The starting design was a 118-residue nanobody directed at coenzyme PQQ synthesis protein D from an unclassified Chloroflexota bacterium.

Target sequence: MQLSDTPRRAHSVVSRLLDGEAVLVHPAQGKVRVLNSVGARIWELVDGQRSIEEIARLIAQEYEVGLSQAEADALAFCLDLSGRGLLD

Starting nanobody: QVQLQESGGGLVQAGGSLRLSCAASGYTSYIYRTGWYRQAPGKEREFVAAIYSNGDTDYADSVKGRFTISRDNAKNTVYLQMNSLKPEDTAVYYCAAALTSFIRDLYWGQGTQVTVSS

A model of the two together, with the target as the first chain:
């Protein structure tokens, strides 16, 4: 997985925002997962049309963190989501 | 994408020591937090200790001063040194890891039994 990749939320995952956090349900896995506010924001941006680099730039701006840290965080999170079957 | 394997459990006399190991494989470069939890028969799983990617540590009050968590990055292995063991420490010990801080779900190991005899 690379900064140039354009990941997409898996179509089978149902998600809702609840008090700034995201609750994800993967029906095939029978699991409920909770994302914090930054995770929920990254999840919203993972739409198959934005690169991880573009997501990281938005996160760096919105949360006032360094770009290198945002890139590392976005990559690690997208890897984690992929490994859990949450990305197409 | 992260697999955890515990080892080092066993039977030990009260007052003795054991060292547990948690070997991580898969996408280990990004592990944000590795922790130890334990579950005694008929009780809920409880937090024991954690080590963060920045080296910070956290301990349950019941183990402070007796247990030490540490990490060997070259081996992708986290250790729990357990000293001054008590019968109350008898439990299955589980390693758990968070790959990032953004999702609450942990990756869990299979557990290793620790039995402290009086």
């Amino acid at each position: 997985m690379q900064l140039s990749d354009t990941p997409r939320r898996a179509h089978s995952v149902v998600s809702r925002l609840l008090d700034g956090e995201a609750v994800l349900v993967h029906p095939a896995q029978g699991k409920v997962r909770v994302l914090n506010s930054v995770g929920a924001r990254i999840w919203e941006l993972v739409d198959g049309q934005r690169s991880i680099e573009e997501i990281a730039r938005l996160i760096a701006q919105e949360y006032e963190v360094g770009l290198s840290q945002a890139e590392a965080d976005a990559l690690a999170f997208c890897l984690d989501l992929s490994g859990r079957g949450l990305l197409d | 994408q992260v697999q955890l394997q515990e080892s080092g459990g066993g039977l030990v006399q009260a007052g003795g020591s054991l060292r547990l190991s948690c070997a991580a494989s898969g996408y280990t470069s990004y592990i944000y937090r590795t922790g130890w939890y334990r579950q005694a028969p008929g009780k809920e799983r409880e937090f024991v200790a954690a080590i963060y990617s920045n080296g910070d540590t956290d301990y349950a009050d019941s183990v402070k001063g007796r247990f030490t968590i540490s990490r060997d990055n070259a081996k992708n292995t986290v250790y729990l040194q357990m000293n001054s063991l008590k019968p109350e420490d008898t439990a299955v010990y589980y390693c758990a890891a968070a790959l990032t801080s953004f999702i609450r779900d942990l990756y869990w190991g299979q557990g290793t039994q620790v039995t402290v005899s009086s």

The nanobody sat on the target mainly through its third complementarity-determining region (CDR3). This loop made backbone hydrogen bonds to target V34 and N36 and laid its side chains against the neighboring helices, while CDR1 rested on target A76 and L79. Numbering runs sequentially along each chain rather than by an antibody scheme, and every mutation belongs to the nanobody.

Each round mutated the baseline, the best design so far. All structures were computed, and every effect came from comparing predicted interfaces rather than from measurement.

## Round 1

The first variant was T57→L/F102→L/I103→L. T57, in CDR2, had no steady contact. F102 lay against target V38, G39, I42, D73 and F77, and I103 against target R33, L35, F77 and R84. Predicted binding by the variant trailed that of the baseline.

L57 still made no steady contact. L102 lost target I42 and D73, L103 lost target R33 and F77, and nanobody T100 left target A76. The leucines preserved hydrophobicity but probably fitted this surface less completely.

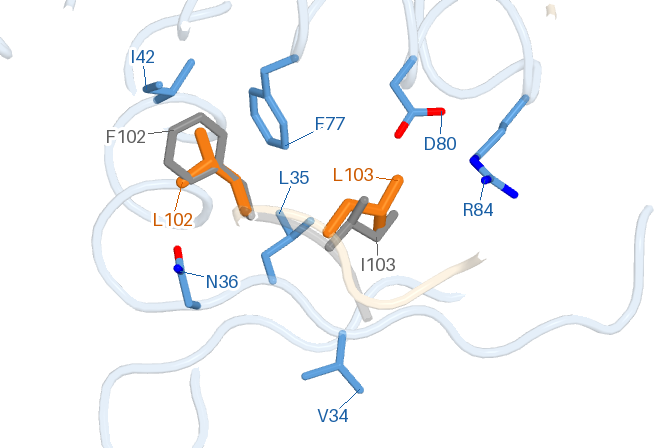
F102→L/I103→L, with old side chains in gray, new ones in orange, and target residues including L35, I42 and F77 in blue. These views use one predicted model apiece and draw its polar contacts as dashes; a bond that most other predictions lack is treated as absent in the text.

## Round 2

I103→V/D105→N shortened the isoleucine beside target L35 and F77 and neutralized the aspartate that formed salt bridges with target R33 and R84. The pair was predicted to make the nanobody a far looser binder than the baseline.

The variant could not be placed reliably. Lost charge pairing and reduced hydrophobic bulk were both plausible causes.

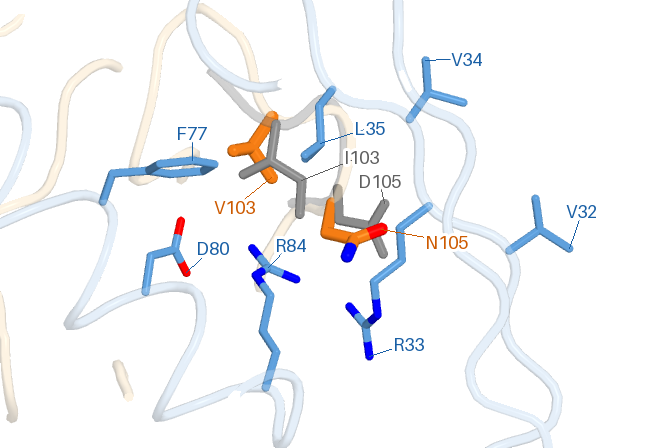
I103→V/D105→N laid onto the baseline pose, near target R33, L35, F77 and R84.

## Round 3

S101→Y/F102→L/I103→L combined the two leucines, at positions touching target F77, with a change at S101, which had a backbone hydrogen bond to target N36. As modeled, the combination appeared to impair binding.

Y101 kept that bond and added packing and a hydrogen bond with target D73. The contact losses of round 1 all recurred, however, and the tyrosine apparently could not offset them.

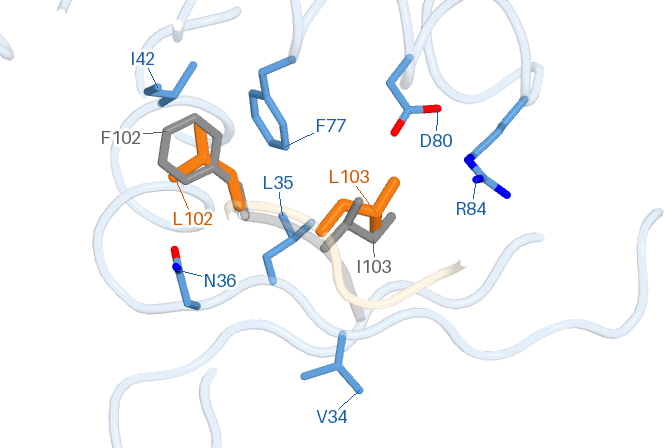
F102→L/I103→L with target L35, N36, I42 and F77.

## Round 4

T100→I/F102→D/D105→G replaced the threonine touching target A76 and F77, the ring beside target I42, and the acid paired with target R33 and R84. With these mutations adopted, the target was expected to be held far more weakly.

No dependable pose emerged. An aspartate at 102 would put negative charge in a largely nonpolar site near target D73, and glycine at 105 could form no salt bridges, so either may have contributed.

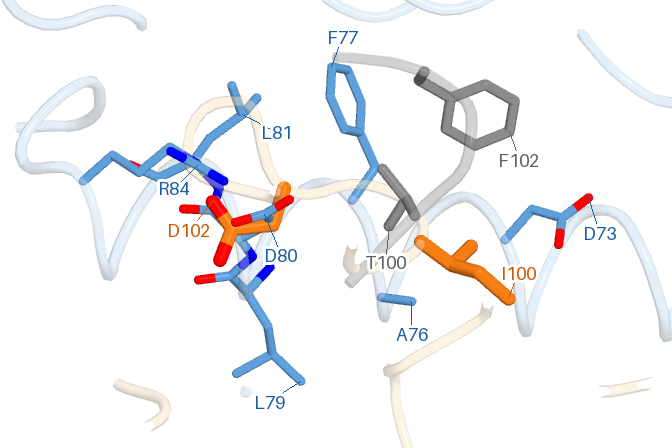
T100→I/F102→D superimposed on the baseline pose, with target D73, A76 and F77.

## Round 5

In L99→M/F102→L/Y107→N, the original L99 and Y107 both leaned on target D80, and F102 reached target I42. Y107 also hydrogen-bonded to target D80 and touched target R84. So mutated, the nanobody was predicted to bind much less strongly.

Its placement was uncertain. Earlier L102 variants had kept a defined pose, which suggested an added cost from the change at 99 or 107.

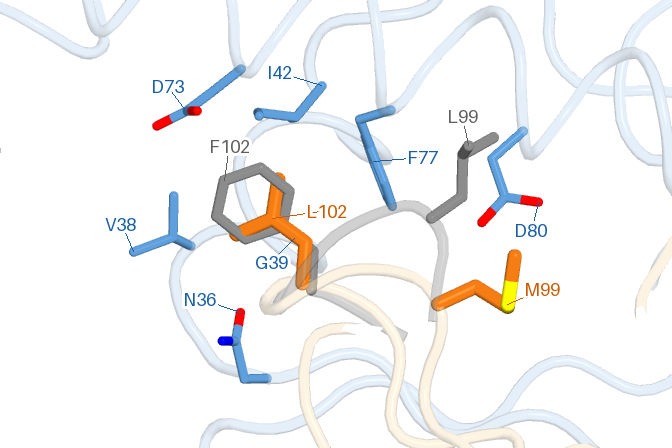
L99→M/F102→L beside target V38, I42, F77 and D80.

## Round 6

L99→F/I103→T/D105→E altered the leucine on target D80, the isoleucine on target L35 and F77, and the aspartate bridging target R33 and R84. The predicted outcome was a large loss of affinity.

F99 added contact with target L79, and E105 added a salt bridge to target K31. But T103 only grazed the target, and nanobody R104 lost its salt bridge to target E21 and its backbone bond and packing with target V34. A polar threonine in a hydrophobic site may have unseated the adjoining backbone.

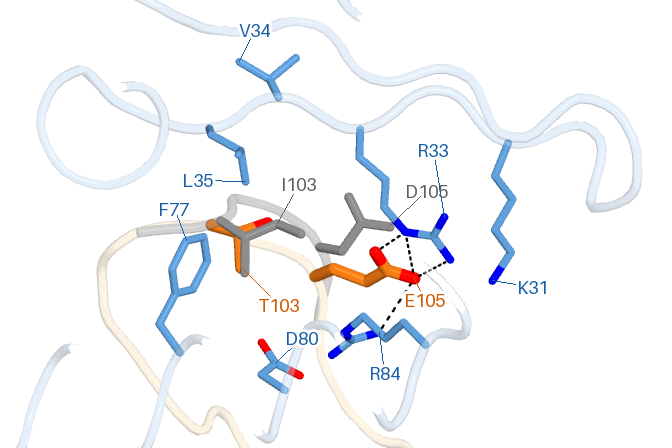
I103→T/D105→E among target K31, R33, L35 and R84.

## Round 7

Y27→L/N54→S/D105→E spanned all three loops. Y27 touched target L79, N54 had no steady partner, and D105 paired with target R33 and R84. Computed binding by this variant surpassed that of the baseline, and all three mutations were carried forward.

L27 still touched target L79, and S54 remained unengaged. E105 kept both salt bridges and added one to target K31. Glutamate is one methylene longer than aspartate, and its reach into this basic cluster was the likeliest benefit, although it was not tested alone.

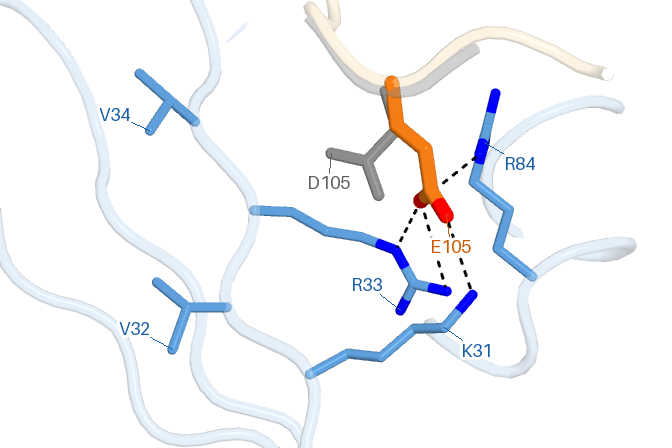
D105→E with target K31, R33 and R84.

## Round 8

Y30→Q/R104→V removed a ring that lay on target L75, A76 and L79 in the new baseline, and an arginine that paired with target E21 and ran alongside target V34. By prediction, this made the nanobody a much looser binder.

The model gave no trustworthy arrangement. Valine could not replace the salt bridge, and glutamine probably covered the nonpolar helix surface poorly.

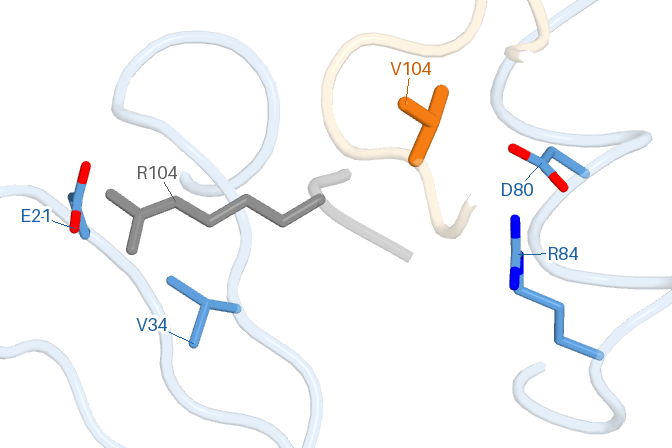
R104→V placed on the baseline pose, with target E21 and V34.

## Round 9

L99→Q/Y107→R changed two residues resting on target D80, the tyrosine also touching target R84. When modeled, the pair appeared to impair binding severely.

The new contacts could not be assigned. Arginine might seem a natural partner for target D80, but it would also lie near the positive target R84. That repulsion, or lost packing at either position, could have been responsible.

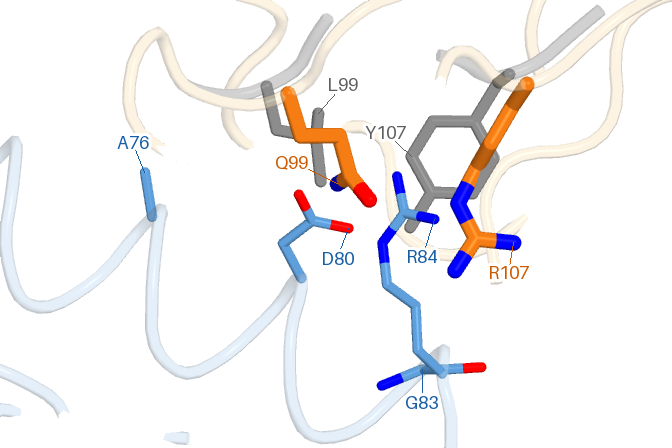
L99→Q/Y107→R near target D80 and R84.

## Round 10

F102→M/E105→Y/Y107→S replaced the ring against target I42 and F77, the acid facing target K31, R33 and R84, and the tyrosine bonded to target D80. Were these adopted, the prediction ran, the target would be held far more weakly.

No clear binding mode was found, perhaps because two aromatic contacts and the charge pairing had been disturbed together.

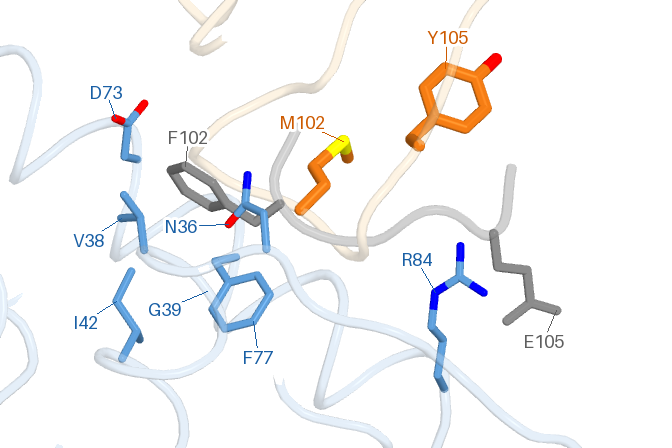
F102→M/E105→Y with target I42, D73, F77 and R84.

## Round 11

In S101→L/Y107→S, the original serine had a backbone bond to target N36, and the tyrosine lay across target D80 and R84. With these changes the nanobody was expected to bind far less strongly.

The pose was unresolved. Position 101 had accommodated a bulky tyrosine in round 3, so suspicion fell more on S107, likely too short to reproduce the tyrosine's contacts.

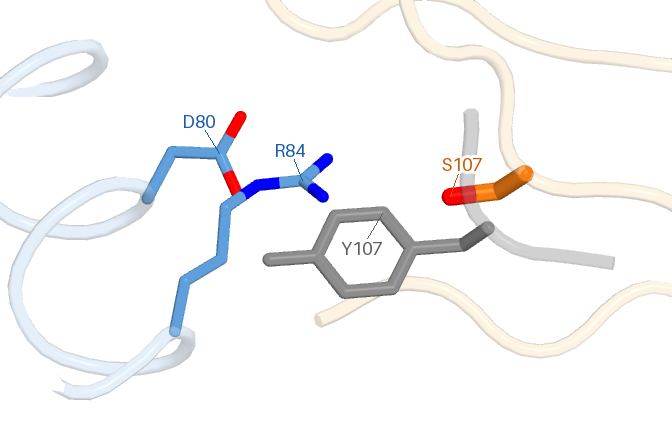
Y107→S beside target D80 and R84.

## Round 12

F102→H/E105→V exchanged the ring contacting target V38, I42 and F77 and the glutamate paired with the target's basic cluster. The computed outcome was a steep loss of affinity.

The complex had no reliable geometry. Histidine is smaller and more polar than phenylalanine, and valine is uncharged, so both packing and electrostatics probably suffered.

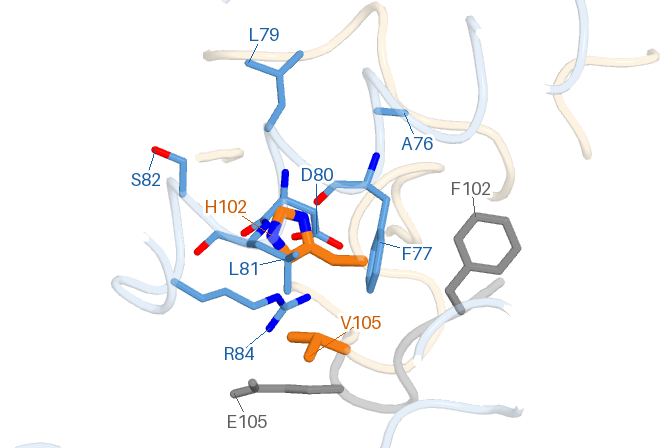
F102→H/E105→V overlaid on the baseline pose, with target F77, D80 and R84.

## Round 13

L99→Y/F102→Y replaced the leucine on target D80 and the phenylalanine whose site included target I42, F77 and D73. Predicted binding by the variant exceeded that of the baseline, and both tyrosines were carried forward.

Y99 still lay on target D80. Y102 retained the phenylalanine's contacts and added a hydrogen bond to target D73. Keeping the ring while offering a hydroxyl to a nearby acid plausibly explained the gain, though Y99 may have shared in it.

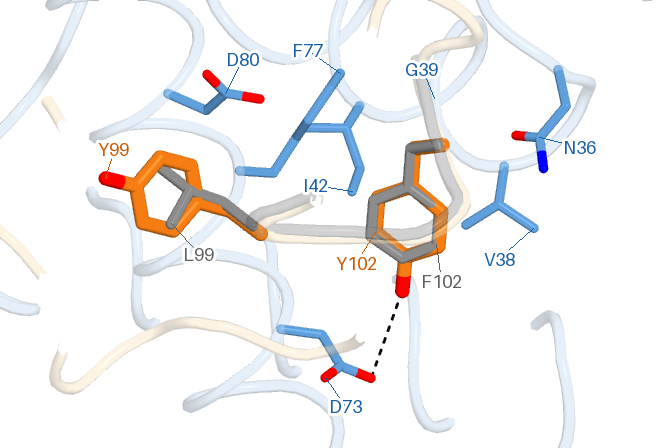
L99→Y/F102→Y among target I42, D73, F77 and D80.

## Round 14

Y30→I/Y99→K/Y102→H removed three tyrosines: one on target A76 and L79, one on target D80, and one bonded to target D73. The set was predicted to leave the nanobody a far looser binder than the baseline.

No convincing pose was obtained. As in round 12, histidine may have filled its site poorly, and any attraction between K99 and target D80 was apparently insufficient.

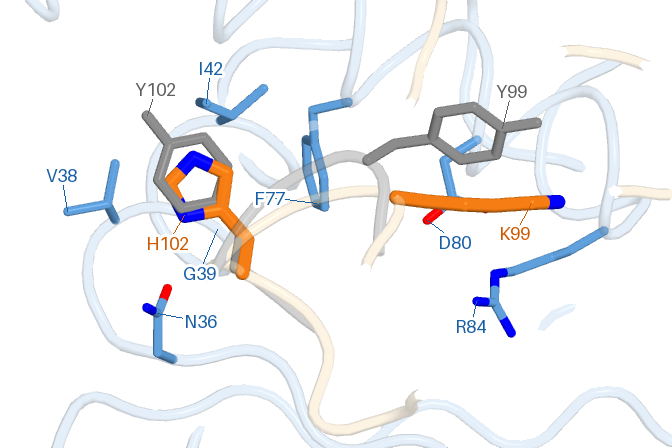
Y99→K/Y102→H with target V38, I42, F77 and D80.

## Round 15

Y99→H/Y102→E/R104→S altered partners of target D80, D73 and E21, respectively. In the model, it appeared to weaken binding greatly.

The nanobody's position was left in doubt. Like aspartate in round 4, glutamate at 102 would bring an acid toward target D73, while serine at 104 would forfeit a salt bridge.

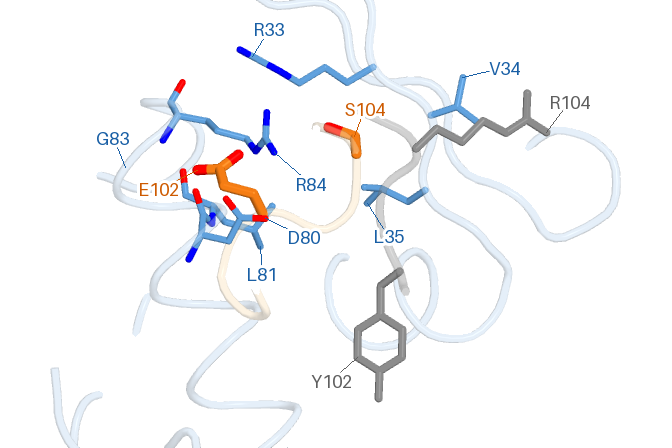
Y102→E/R104→S laid onto the baseline pose, near target R33, V34, L35 and D80.

## Round 16

Y102→F/I103→L removed the hydroxyl of the tyrosine bonded to target D73 and reshaped the side chain touching target R33, L35, F77 and R84. With the pair adopted, the target was predicted to be held more weakly.

F102 kept its packing and also touched target N36, but lost the hydrogen bond to target D73. L103 missed target F77, as in rounds 1 and 3, suggesting that isoleucine's branching fitted better.

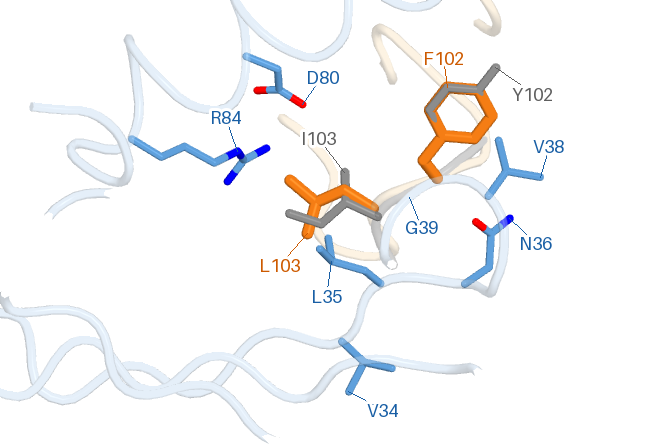
Y102→F/I103→L beside target L35, N36, V38 and R84.

## Round 17

Y30→L/Y99→L/Y102→F replaced the tyrosine on target A76 and L79 and restored the starting residues beside target D80 and D73. Mutated this way, the nanobody was expected to bind less strongly.

All three positions kept their packing partners, but the hydrogen bond to target D73 disappeared. This again pointed to the Y102 hydroxyl without isolating it.

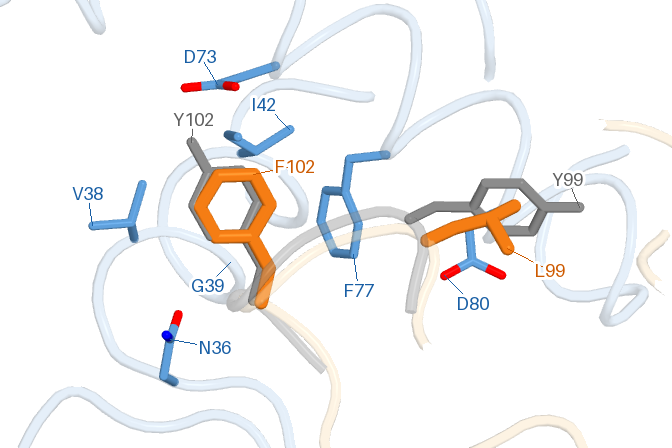
Y99→L/Y102→F with target I42, D73, F77 and D80.

## Round 18

Y30→E/S101→D/Y102→F changed the ring on target A76 and L79, the serine bonded to target N36, and the tyrosine bonded to target D73. The prediction was a large loss of affinity.

No pose could be trusted. F102 had been compatible with a defined interface before, so the new acids were likelier causes, possibly through repulsion by target D73 and D80.

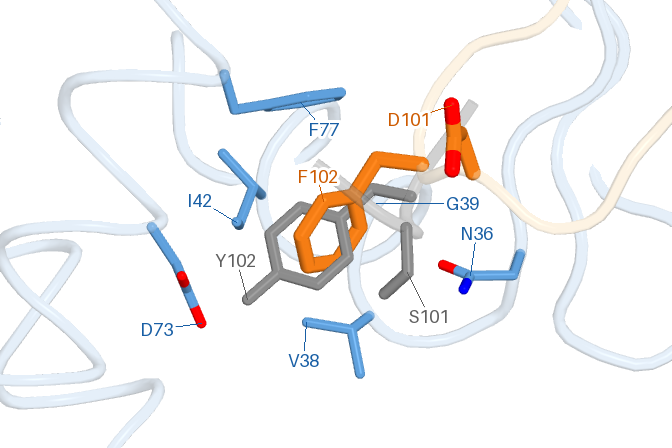
S101→D/Y102→F near target N36, V38, D73 and F77.

## Round 19

Y30→A/I103→F/R104→L altered the tyrosine on target A76 and L79, the isoleucine on target L35 and F77, and the arginine paired with target E21. Modeled binding by the variant fell far behind that of the baseline.

A30 only brushed target A76, and L104 kept its backbone bond to target V34 without the salt bridge. F103 left target R33 but reached target D80, L81 and L86, and nanobody Y107 gained a hydrogen bond to target R84. Meanwhile Y102 lost its bond to target D73, and E105 lost its salt bridge to target K31 and its backbone bond to target R84. The larger ring may have gained its contacts by displacing the loop.

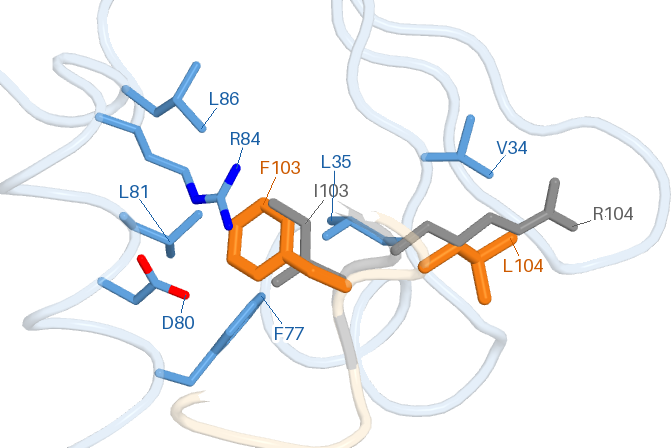
I103→F/R104→L among target V34, L35, F77, L81 and L86.

## The resulting design

The best design overall was that of round 13, which carried Y27→L/N54→S/L99→Y/F102→Y/D105→E. It had a confidently modeled interface and was predicted to bind better than the start.

Final nanobody: QVQLQESGGGLVQAGGSLRLSCAASGLTSYIYRTGWYRQAPGKEREFVAAIYSSGDTDYADSVKGRFTISRDNAKNTVYLQMNSLKPEDTAVYYCAAAYTSYIRELYWGQGTQVTVSS

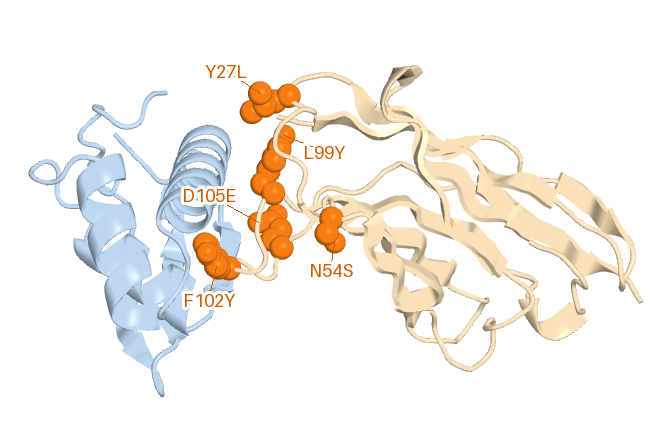
The whole final complex, with the target in pale blue, the nanobody in pale orange, and side chains that differ from the start as orange spheres.

The predictions favored a CDR3 that paired its backbone with target V34 and N36 and matched each neighboring patch chemically. At nanobody position 102 they favored tyrosine, with its ring against target V38, G39, I42 and F77 and a hydrogen bond to target D73. Position 103 was best served by isoleucine against target L35 and F77. Opposite charges followed: arginine at 104 for target E21, and glutamate at 105 for target K31, R33 and R84. Around this core, tyrosines at 99 and 107 covered target D80, and nanobody Y30 and T100 covered the helix surface around target A76.

The predictions disfavored variants with an acid, histidine or nonaromatic side chain at 102, any tested replacement of I103 or Y107, a neutral residue at 104 or 105, or a small or polar replacement for Y30. Because mutations always came in groups, each preference remained an inference. Overall, new contacts were favored only when the loop's existing packing, backbone bonds and salt bridges survived alongside them.